Target, a STAS/SEC14 domain-containing protein from Sphingomonadaceae: MFDAQFDPRRCRLHIRYTGFWSAHDAHAIVDRMRAALAGAAGPAARSFTLLDDLRDWPVQSQEVLEITRGFADLVRRAPVSLNAMIVPSALLRLQVGRTLHDLPNCSIFDTYEEADRWLAKVETVAT
Starting design, a 77-residue minibinder: MAEDLTPEQERAYDEFDAFSDELHELQQRAAENGVGPEFNAAAEELFERYLGGGPSPERVLELAEETLERLERRRRR

Predicted starting complex, target first:
């Protein structure tokens, strides 16, 4: 499952990844990811933070992983100021770690609280 | 972090990729048989030992499957 929620007060996109994906699911979700990033940016292409929540995402097949490597390109092209990923699973970190290592504004956290604090550093309250 | 991967990290990722489909299948089987969380916790511990210089990935998969079979037997009782 893929669930994207935009918080306009923080200007933060929270994406939750859950369950085992088929290759068909992964292809469909690429389009949903593109739409969610565009929606968060809006017509003015505003900058936003991204919270990638992988707490409930198990190890995926290699076929799914190859499809989801395109997510990095989508995120790189979007006006994402920081990308925090919650990945408590050592197995999943092994599976996605090489791709994440190549993203310059992305960091991995064990907990929501750590990721939230890190994103908050650039999410200054507009006055 | 934006740091370069070490040669050890590169090897670990390459080796993990070689058997990740088999691990994925075990996780799916564990979930179908109602032992998903228990198996995932055990698999996490086994693979952390692999990265720490423990058994080969083939041996880790053997241990993971044995663990799953034990969990499945307990669940069926």
């Amino acid at each position: 499952m893929f669930d994207a929620q935009f918080d306009p007060r923080r200007c933060r996109l929270h994406i939750r990844y859950t369950g085992f994906w088929s290759a068909h699911d992964a292809h469909a979700i690429v389009d949903r990811m593109r739409a969610a990033l565009a929606g968060a940016a809006g017509p003015a292409a505003r900058s936003f933070t991204l919270l990638d929540d992988l707490r409930d995402w198990p190890v995926q097949s290699q076929e799914v992983l190859e499809i989801t490597r395109g997510f990095a390109d989508l995120v790189r092209r979007a006006p994402v100021s920081l990308n925090a990923m919650i990945v408590p699973s050592a197995l999943l970190r092994l599976q996605v770690g090489r791709t994440l290592h190549d993203l310059p504004n992305c960091s991995i956290f064990d907990t929501y609280e750590e990721a939230d604090r890190w994103l908050a550093k650039v999410e200054t309250v507009a006055t | 972090m934006a740091e370069d991967l070490t040669p050890e990290q590169e090897r670990a990722y390459d080796e993990f990729d070689a058997f990740s489909d088999e691990l994925h299948e075990l996780q799916q089987r564990a979930a179908e048989n109602g032992v998903g969380p228990e198996f995932n916790a055990a698999a996490e511990e086994l693979f952390e030992r692999y990265l720490g210089g423990g058994p080969s990935p083939e041996r880790v998969l053997e241990l993971a499957e044995e663990t799953l079979e034990r969990l499945e037997r307990r669940r069926r009782r």

Every structure and every binding outcome described here was computed, and none was measured in a laboratory.

## Candidate 1: F47W

This candidate replaced F47, on the binder's second helix, with tryptophan, trading one aromatic side chain for a larger one. The mutation was predicted to be neutral, so the parent sequence kept its phenylalanine.

In the starting design, F47 lay against L91, a leucine on a helix of the target. W47 rested on the same leucine. A likely reason for the tie is that both side chains are aromatic and largely hydrophobic, so either can cover a greasy residue like L91. The extra size of tryptophan brought no new contact.

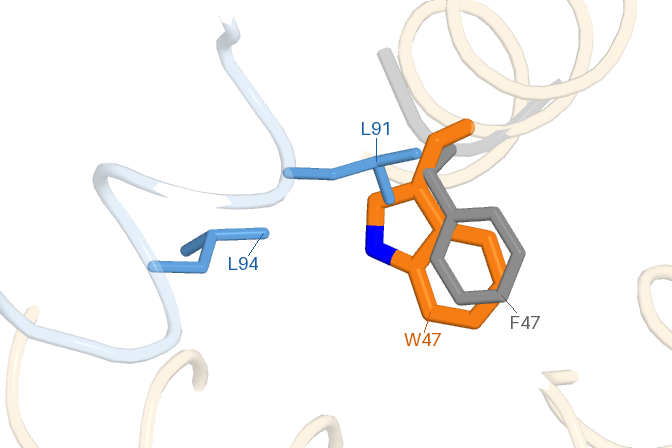
Close-up of F47W, with the old side chain in gray, the new one in orange and the target's L91 and L94 in blue. Each close-up shows one of several predicted models, with close polar atoms joined by dashes; the text goes by what most predictions agree on, which may be fewer bonds.

## Candidate 2: Q27L

Here Q27, on the binder's first helix, became leucine, a polar side chain giving way to a hydrophobic one of similar size. The candidate was predicted to bind more tightly than the parent sequence, and L27 was carried forward.

Q27 had touched the target's F20 and V59, two hydrophobic loop residues, and its side chain had also hydrogen-bonded to the backbone of V59. L27 kept the contacts with both residues but gave up the hydrogen bond. The gain probably reflects a better match of character, since leucine has no polar group to bury against F20 and V59.

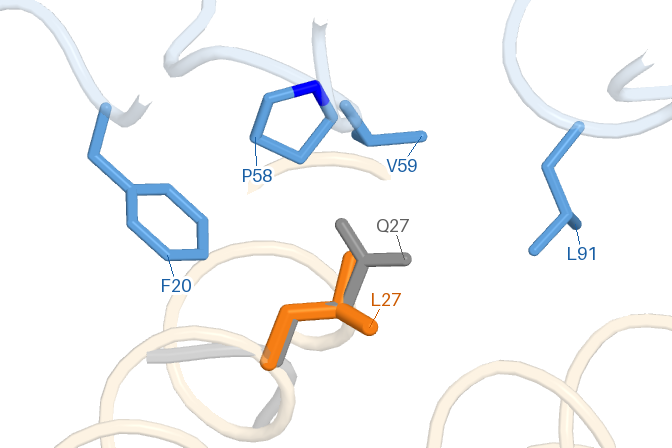
Close-up of Q27L beside the target's F20, P58, V59 and L91.

## Candidate 3: S20I

S20, also on the first helix, was changed to isoleucine, which is bulkier and cannot hydrogen-bond through its side chain. Predicted affinity fell sharply, and the parent sequence kept S20.

The serine had formed a hydrogen bond with Q62 of the target. What isoleucine did instead cannot be read, because the model did not settle on a trustworthy placement for this candidate. One plausible reading is that the side chain lost its polar partner while adding bulk to a surface already shaped around a small residue.

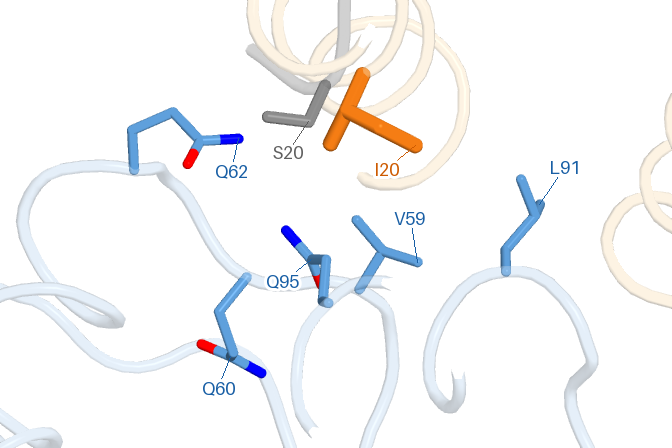
Close-up of S20I near the target's V59, Q60, Q62, L91 and Q95.

## Candidate 4: M1S

This mutation swapped the first residue of the binder, a methionine in a flexible loop, for the small, polar serine. It was favored by the calculation, and S1 joined the parent sequence.

M1 had made only marginal contact with the target's C106. With serine in place, the backbone of residue 1 formed hydrogen bonds with the backbone of the target's H101 and L103. Elsewhere, the binder's F16 also came to rest on V59. Because the new hydrogen bonds run through the backbone, they are not a direct product of serine's hydroxyl group. The smaller side chain may simply have let the chain end settle closer.

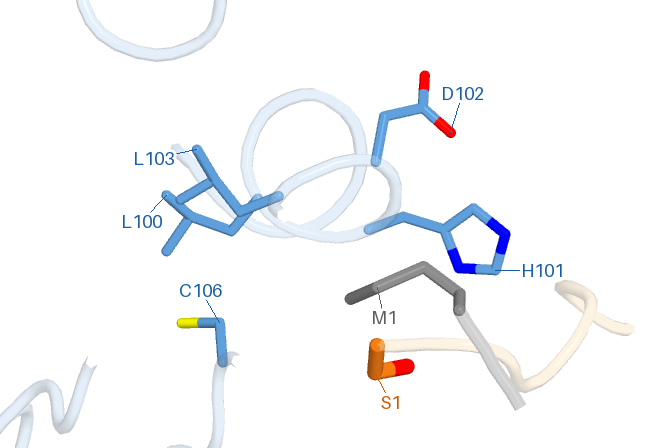
Close-up of M1S with the target's L100, H101, D102, L103 and C106.

## Candidate 5: Y13D

Y13, on the first helix, was replaced by aspartate, so a large aromatic ring became a short, negatively charged side chain. The candidate was predicted to bind far more weakly, and the tyrosine stayed.

In the parent sequence, Y13 lay across the target's L94, G97 and R98. The candidate had no reliable predicted pose, so its replacement contacts are unknown. An acid might in principle pair with the positive charge of R98, but it cannot supply the broad surface of tyrosine, and that loss is the likelier explanation.

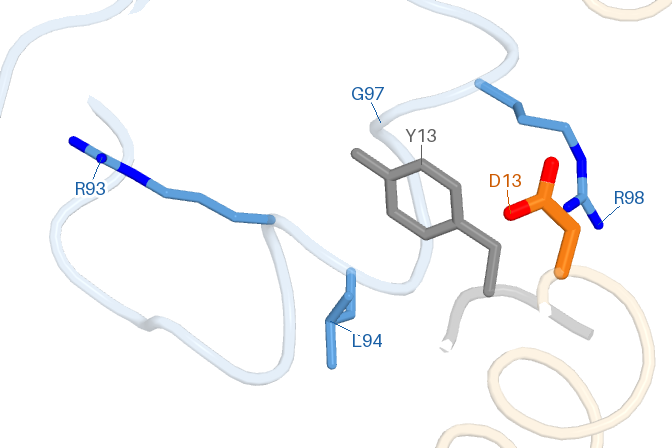
Close-up of Y13D, laid onto the earlier design's pose, with the target's R93, L94, G97 and R98.

## Candidate 6: D4V/D21Q/Q28H/E44D

Four mutations came together here: D4V in the leading loop, D21Q and Q28H on the first helix, and E44D on the second. The combination was predicted to be strongly deleterious, and none of it was kept.

Before the change, D4 was only marginally in reach of the target's H101. D21 touched Q62 and hydrogen-bonded to its backbone, while Q28 leaned on F20. E44 was the busiest of the four, hydrogen-bonding to S89 and to the backbone of A90 and also touching L91. No dependable pose emerged for the candidate, so the fate of these contacts is unclear. Shortening E44 by one carbon may have put its partners out of reach, but this candidate alone cannot separate that effect from the other three.

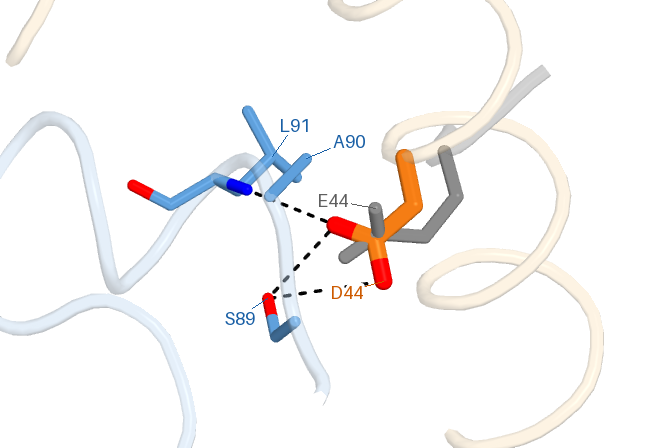
Close-up of E44D with the target's S89, A90 and L91.

## Candidate 7: F16Q

F16, on the first helix, was changed to glutamine, an aromatic side chain exchanged for a polar, uncharged one. Predicted affinity fell, and the parent sequence retained F16.

F16 had been a broad hydrophobic contact, touching the target's V59, L91, L94 and Q95. Q16 kept only L94 from that group, though it added a hydrogen bond to R98. Around it, the binder's E3 lost its backbone hydrogen bond to H101, E10 lost its salt bridge with R98, and Y13 no longer touched L94. S20 gained contact with Q95. The single new hydrogen bond probably did not make up for the hydrophobic cover that went with the ring.

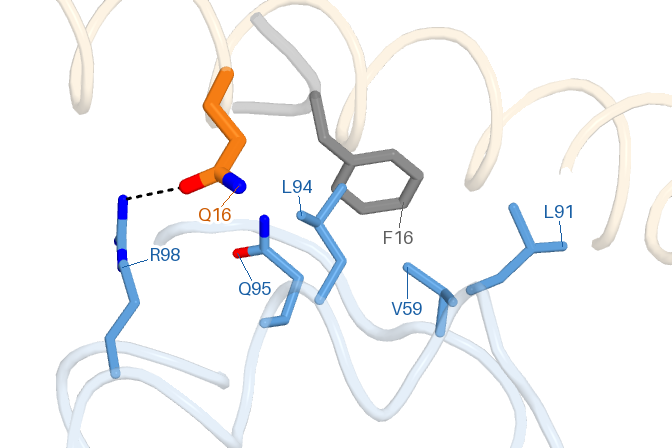
Close-up of F16Q with the target's V59, L91, L94, Q95 and R98.

## Candidate 8: F16Q/S20I/H24R/P57M

This candidate joined F16Q and S20I, both already seen singly, to H24R on the first helix and P57M on the third. Together they were predicted to be beneficial, and all four entered the parent sequence.

Q16 again touched L94 and hydrogen-bonded to R98 on the target. I20 exchanged the serine's hydrogen bond to Q62 for contact with V59, L94 and Q95. H24 had touched F20, Q60 and S61 and hydrogen-bonded to the backbone of V59; R24 lost that bond but lay against all four residues. Residue 57 had no steady contact with the target before or after. As with F16Q alone, the contacts of E3 with H101, E10 with R98 and Y13 with L94 disappeared.

Since F16Q and S20I were each disfavored alone, the benefit depends on the company they keep. Perhaps I20 restored some of the hydrophobic cover lost with F16. The shares of H24R and P57M cannot be separated.

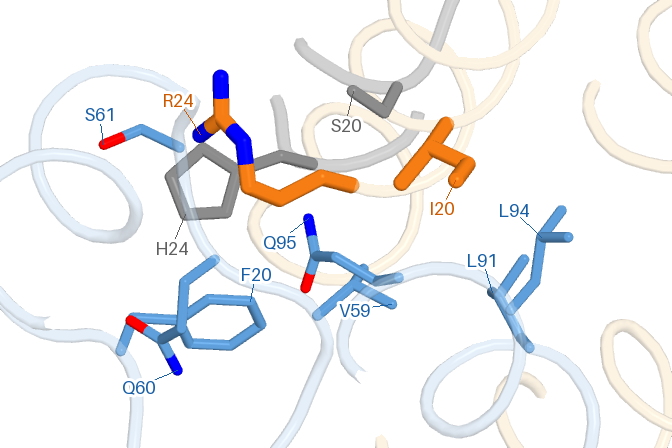
Close-up of H24R and S20I with the target's F20, V59, Q60, S61, L91, L94 and Q95.

## Candidate 9: D17L/I20W/D21H/R24P

Four positions on the first helix changed at once: D17L, I20W, D21H and R24P. The candidate was predicted to bind far more weakly, and the parent sequence was left as it was.

D17 had formed a salt bridge with the target's R98 and touched Q62. I20 covered V59, L94 and Q95, R24 spanned F20, V59, Q60 and S61, and D21 was only at the fringe of Q60, S61 and Q62. The model offered no pose firm enough to show what replaced them. Proline inside a helix tends to disrupt it, so R24P is a reasonable suspect, though no candidate tested it alone.

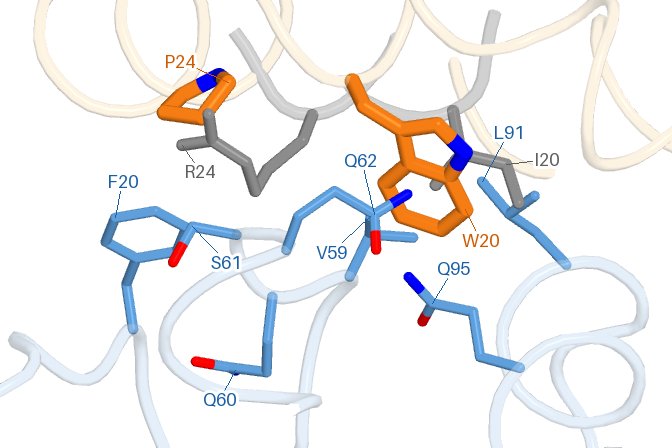
Close-up of I20W and R24P with the target's F20, V59, Q60, S61, Q62, L91 and Q95.

## Candidate 10: E44I

E44, on the second helix, was replaced by isoleucine, removing both its charge and its ability to hydrogen-bond through the side chain. The calculation strongly disfavored the mutation, and E44 remained.

The glutamate had hydrogen-bonded to the target's S89 and to the backbone of A90. The candidate's pose was too uncertain to show what isoleucine touched. The simplest inference is that a purely hydrophobic side chain left those polar partners unsatisfied.

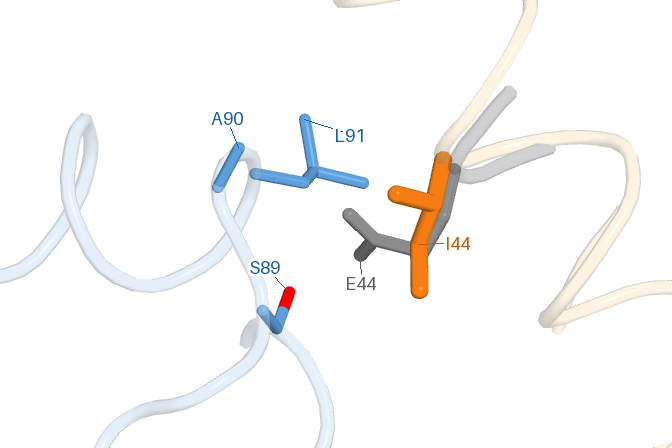
Close-up of E44I, laid onto the earlier design's pose, with the target's S89, A90 and L91.

## Candidate 11: F47H

At position 47 on the second helix, phenylalanine gave way to histidine, a smaller and more polar ring. Predicted affinity dropped steeply, and F47 was kept.

In this parent sequence, F47 touched the target's A90, L91 and L94. H47 held on to A90 and L91 but lost L94, while the neighboring E44 gained contact with L91. Histidine is aromatic too, so the ring alone is evidently not enough. Its polarity probably suits this greasy patch poorly, although the modest change in contacts does not fully account for so large a drop.

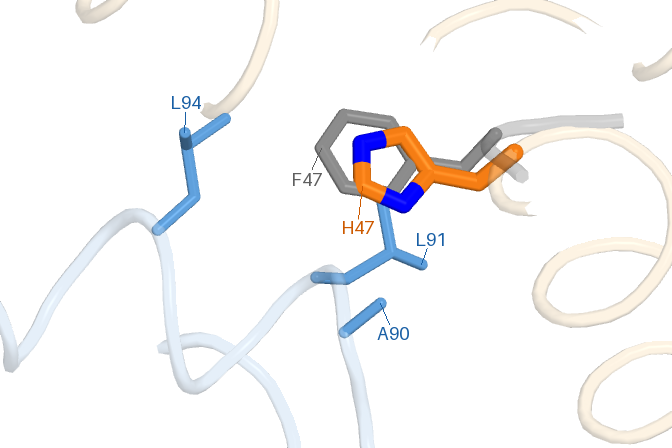
Close-up of F47H with the target's A90, L91 and L94.

## Candidate 12: Y13D/Q16I/D17L/E45R

This candidate combined Y13D, Q16I and D17L on the first helix with E45R on the second. It was predicted to bind more weakly than the parent sequence, which was not changed.

Y13 had rested on the target's R98, and D13 formed a salt bridge with it instead. Q16 had touched L94 and hydrogen-bonded to R98; I16 kept only the leucine. D17 had paired with R98 and touched Q62, whereas L17 was left at the edge of Q62. Residue 45 had no steady contact either way. In effect, the salt bridge with R98 moved from position 17 to position 13, while the tyrosine contact and the glutamine's hydrogen bond were lost. That net loss may explain the result, but the four mutations cannot be ranked.

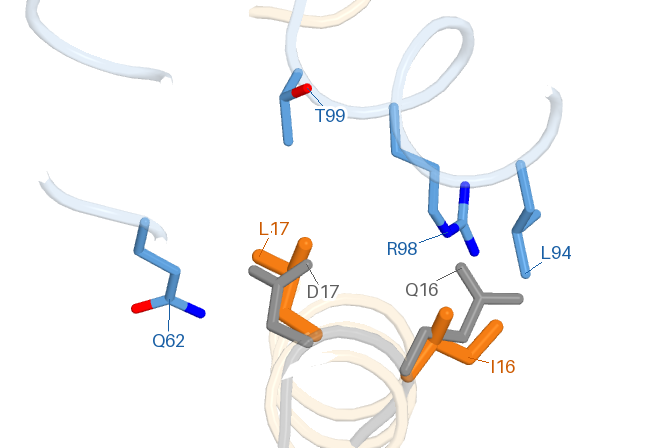
Close-up of Q16I and D17L with the target's Q62, L94, R98 and T99.

## Candidate 13: E44S

E44 was changed to serine, which can still hydrogen-bond but is much shorter and carries no charge. The candidate was predicted to bind far more weakly, so the glutamate stayed.

The contacts at stake were again the hydrogen bonds to the target's S89 and to the backbone of A90. No confident placement was available to show whether serine kept either one. Polarity by itself did not rescue the position, which suggests that glutamate's length, its charge or both matter here.

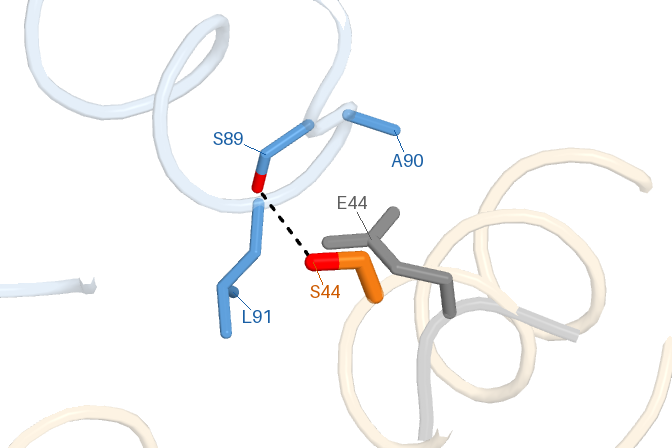
Close-up of E44S with the target's S89, A90 and L91.

## Candidate 14: A43V

A43, on the second helix, became valine, a modest increase in hydrophobic bulk. The mutation was predicted to be beneficial, and V43 became part of the parent sequence.

A43 had no steady contact with the target, and V43 only just reached L91. A little extra hydrophobic surface near that leucine may help, but so faint a contact explains the gain only in part.

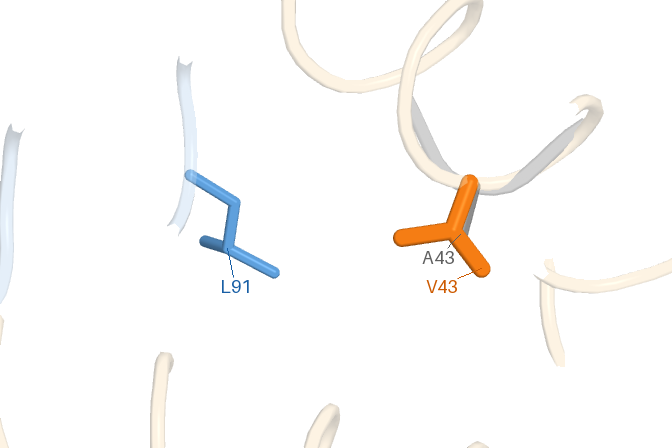
Close-up of A43V with the target's L91.

## Candidate 15: F39L

F39, on the second helix, was replaced by leucine, which is still hydrophobic but lacks the aromatic ring. Predicted affinity fell, and the parent sequence kept F39.

Neither side chain had a steady contact with the target, so the interface does not explain the loss. The phenylalanine may instead help support the binder's own fold.

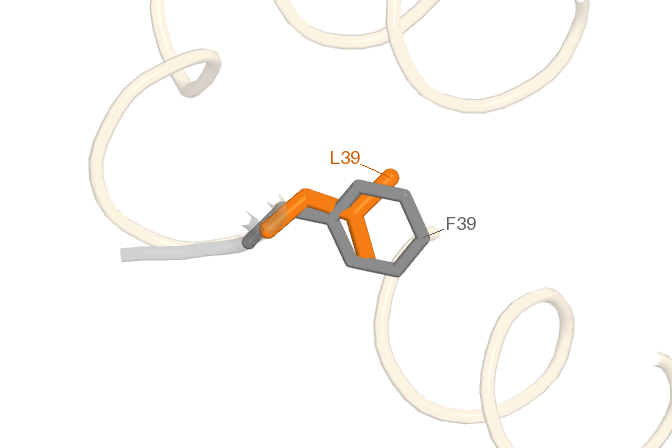
Close-up of F39L, with no target residue close enough to be drawn.

## Candidate 16: L27Q

This mutation returned position 27, on the first helix, from leucine to the glutamine of the starting design. It was predicted to be deleterious, and L27 was retained.

Both side chains touched the target's F20, so the listed contacts do not distinguish them. The difference in character does: leucine is the more natural neighbor for a phenylalanine. The result also agrees with the earlier Q27L mutation, although the surrounding sequence had changed in between.

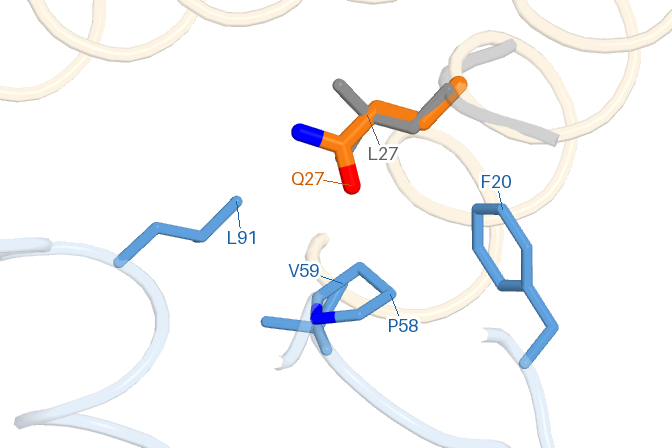
Close-up of L27Q with the target's F20, P58, V59 and L91.

The best design overall was the parent sequence that included A43V. It carries M1S, F16Q, S20I, H24R, Q27L, A43V and P57M, and is predicted to bind much more tightly than the starting design.

Final design: SAEDLTPEQERAYDEQDAFIDELRELLQRAAENGVGPEFNAAVEELFERYLGGGPSMERVLELAEETLERLERRRRR

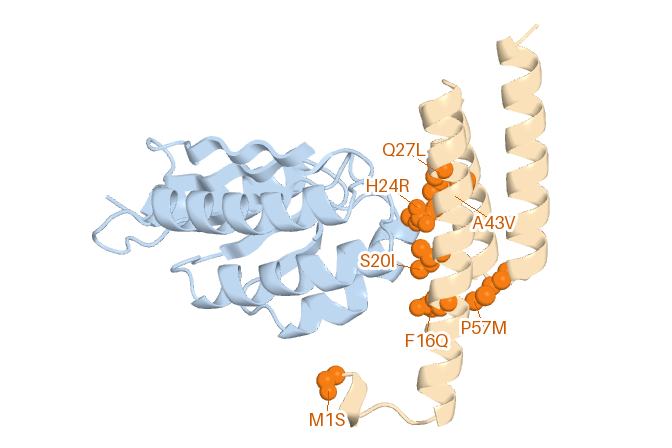
The whole final complex, with the target in pale blue, the binder in pale orange and the side chains that differ from the start shown as orange spheres.

## What this target wants from a binder

The predictions favor a binder that lays two helices over a mostly hydrophobic patch and meets its polar rim with well-matched partners.

On the second helix, position 47 wants a large, hydrophobic aromatic residue against the target's A90, L91 and L94. Phenylalanine and tryptophan were predicted to be equivalent, while histidine was strongly disfavored. Position 44 wants glutamate, facing S89 and the backbone of A90. Isoleucine and serine each failed alone in the predictions, and aspartate appeared only in a losing group.

On the first helix, position 27 favors leucine over glutamine beside F20, a preference seen in both directions. Positions 16 and 20 are best considered together: glutamine and isoleucine were disfavored singly but favored as part of a group that also brought in R24, which spans F20, V59, Q60 and S61. Tyrosine suits position 13, next to R98, better than aspartate does. D17 offers R98 a salt bridge, and both groups that replaced it with leucine lost predicted affinity, though other mutations were present each time.

The main things to avoid are polar substitutions at the hydrophobic contacts, unless neighboring changes compensate, and the loss of the acid at position 44. Proline within the first helix also looks risky, though it was never isolated. Residues away from the target deserve care too, since changing F39 was predicted to weaken binding without altering any steady contact.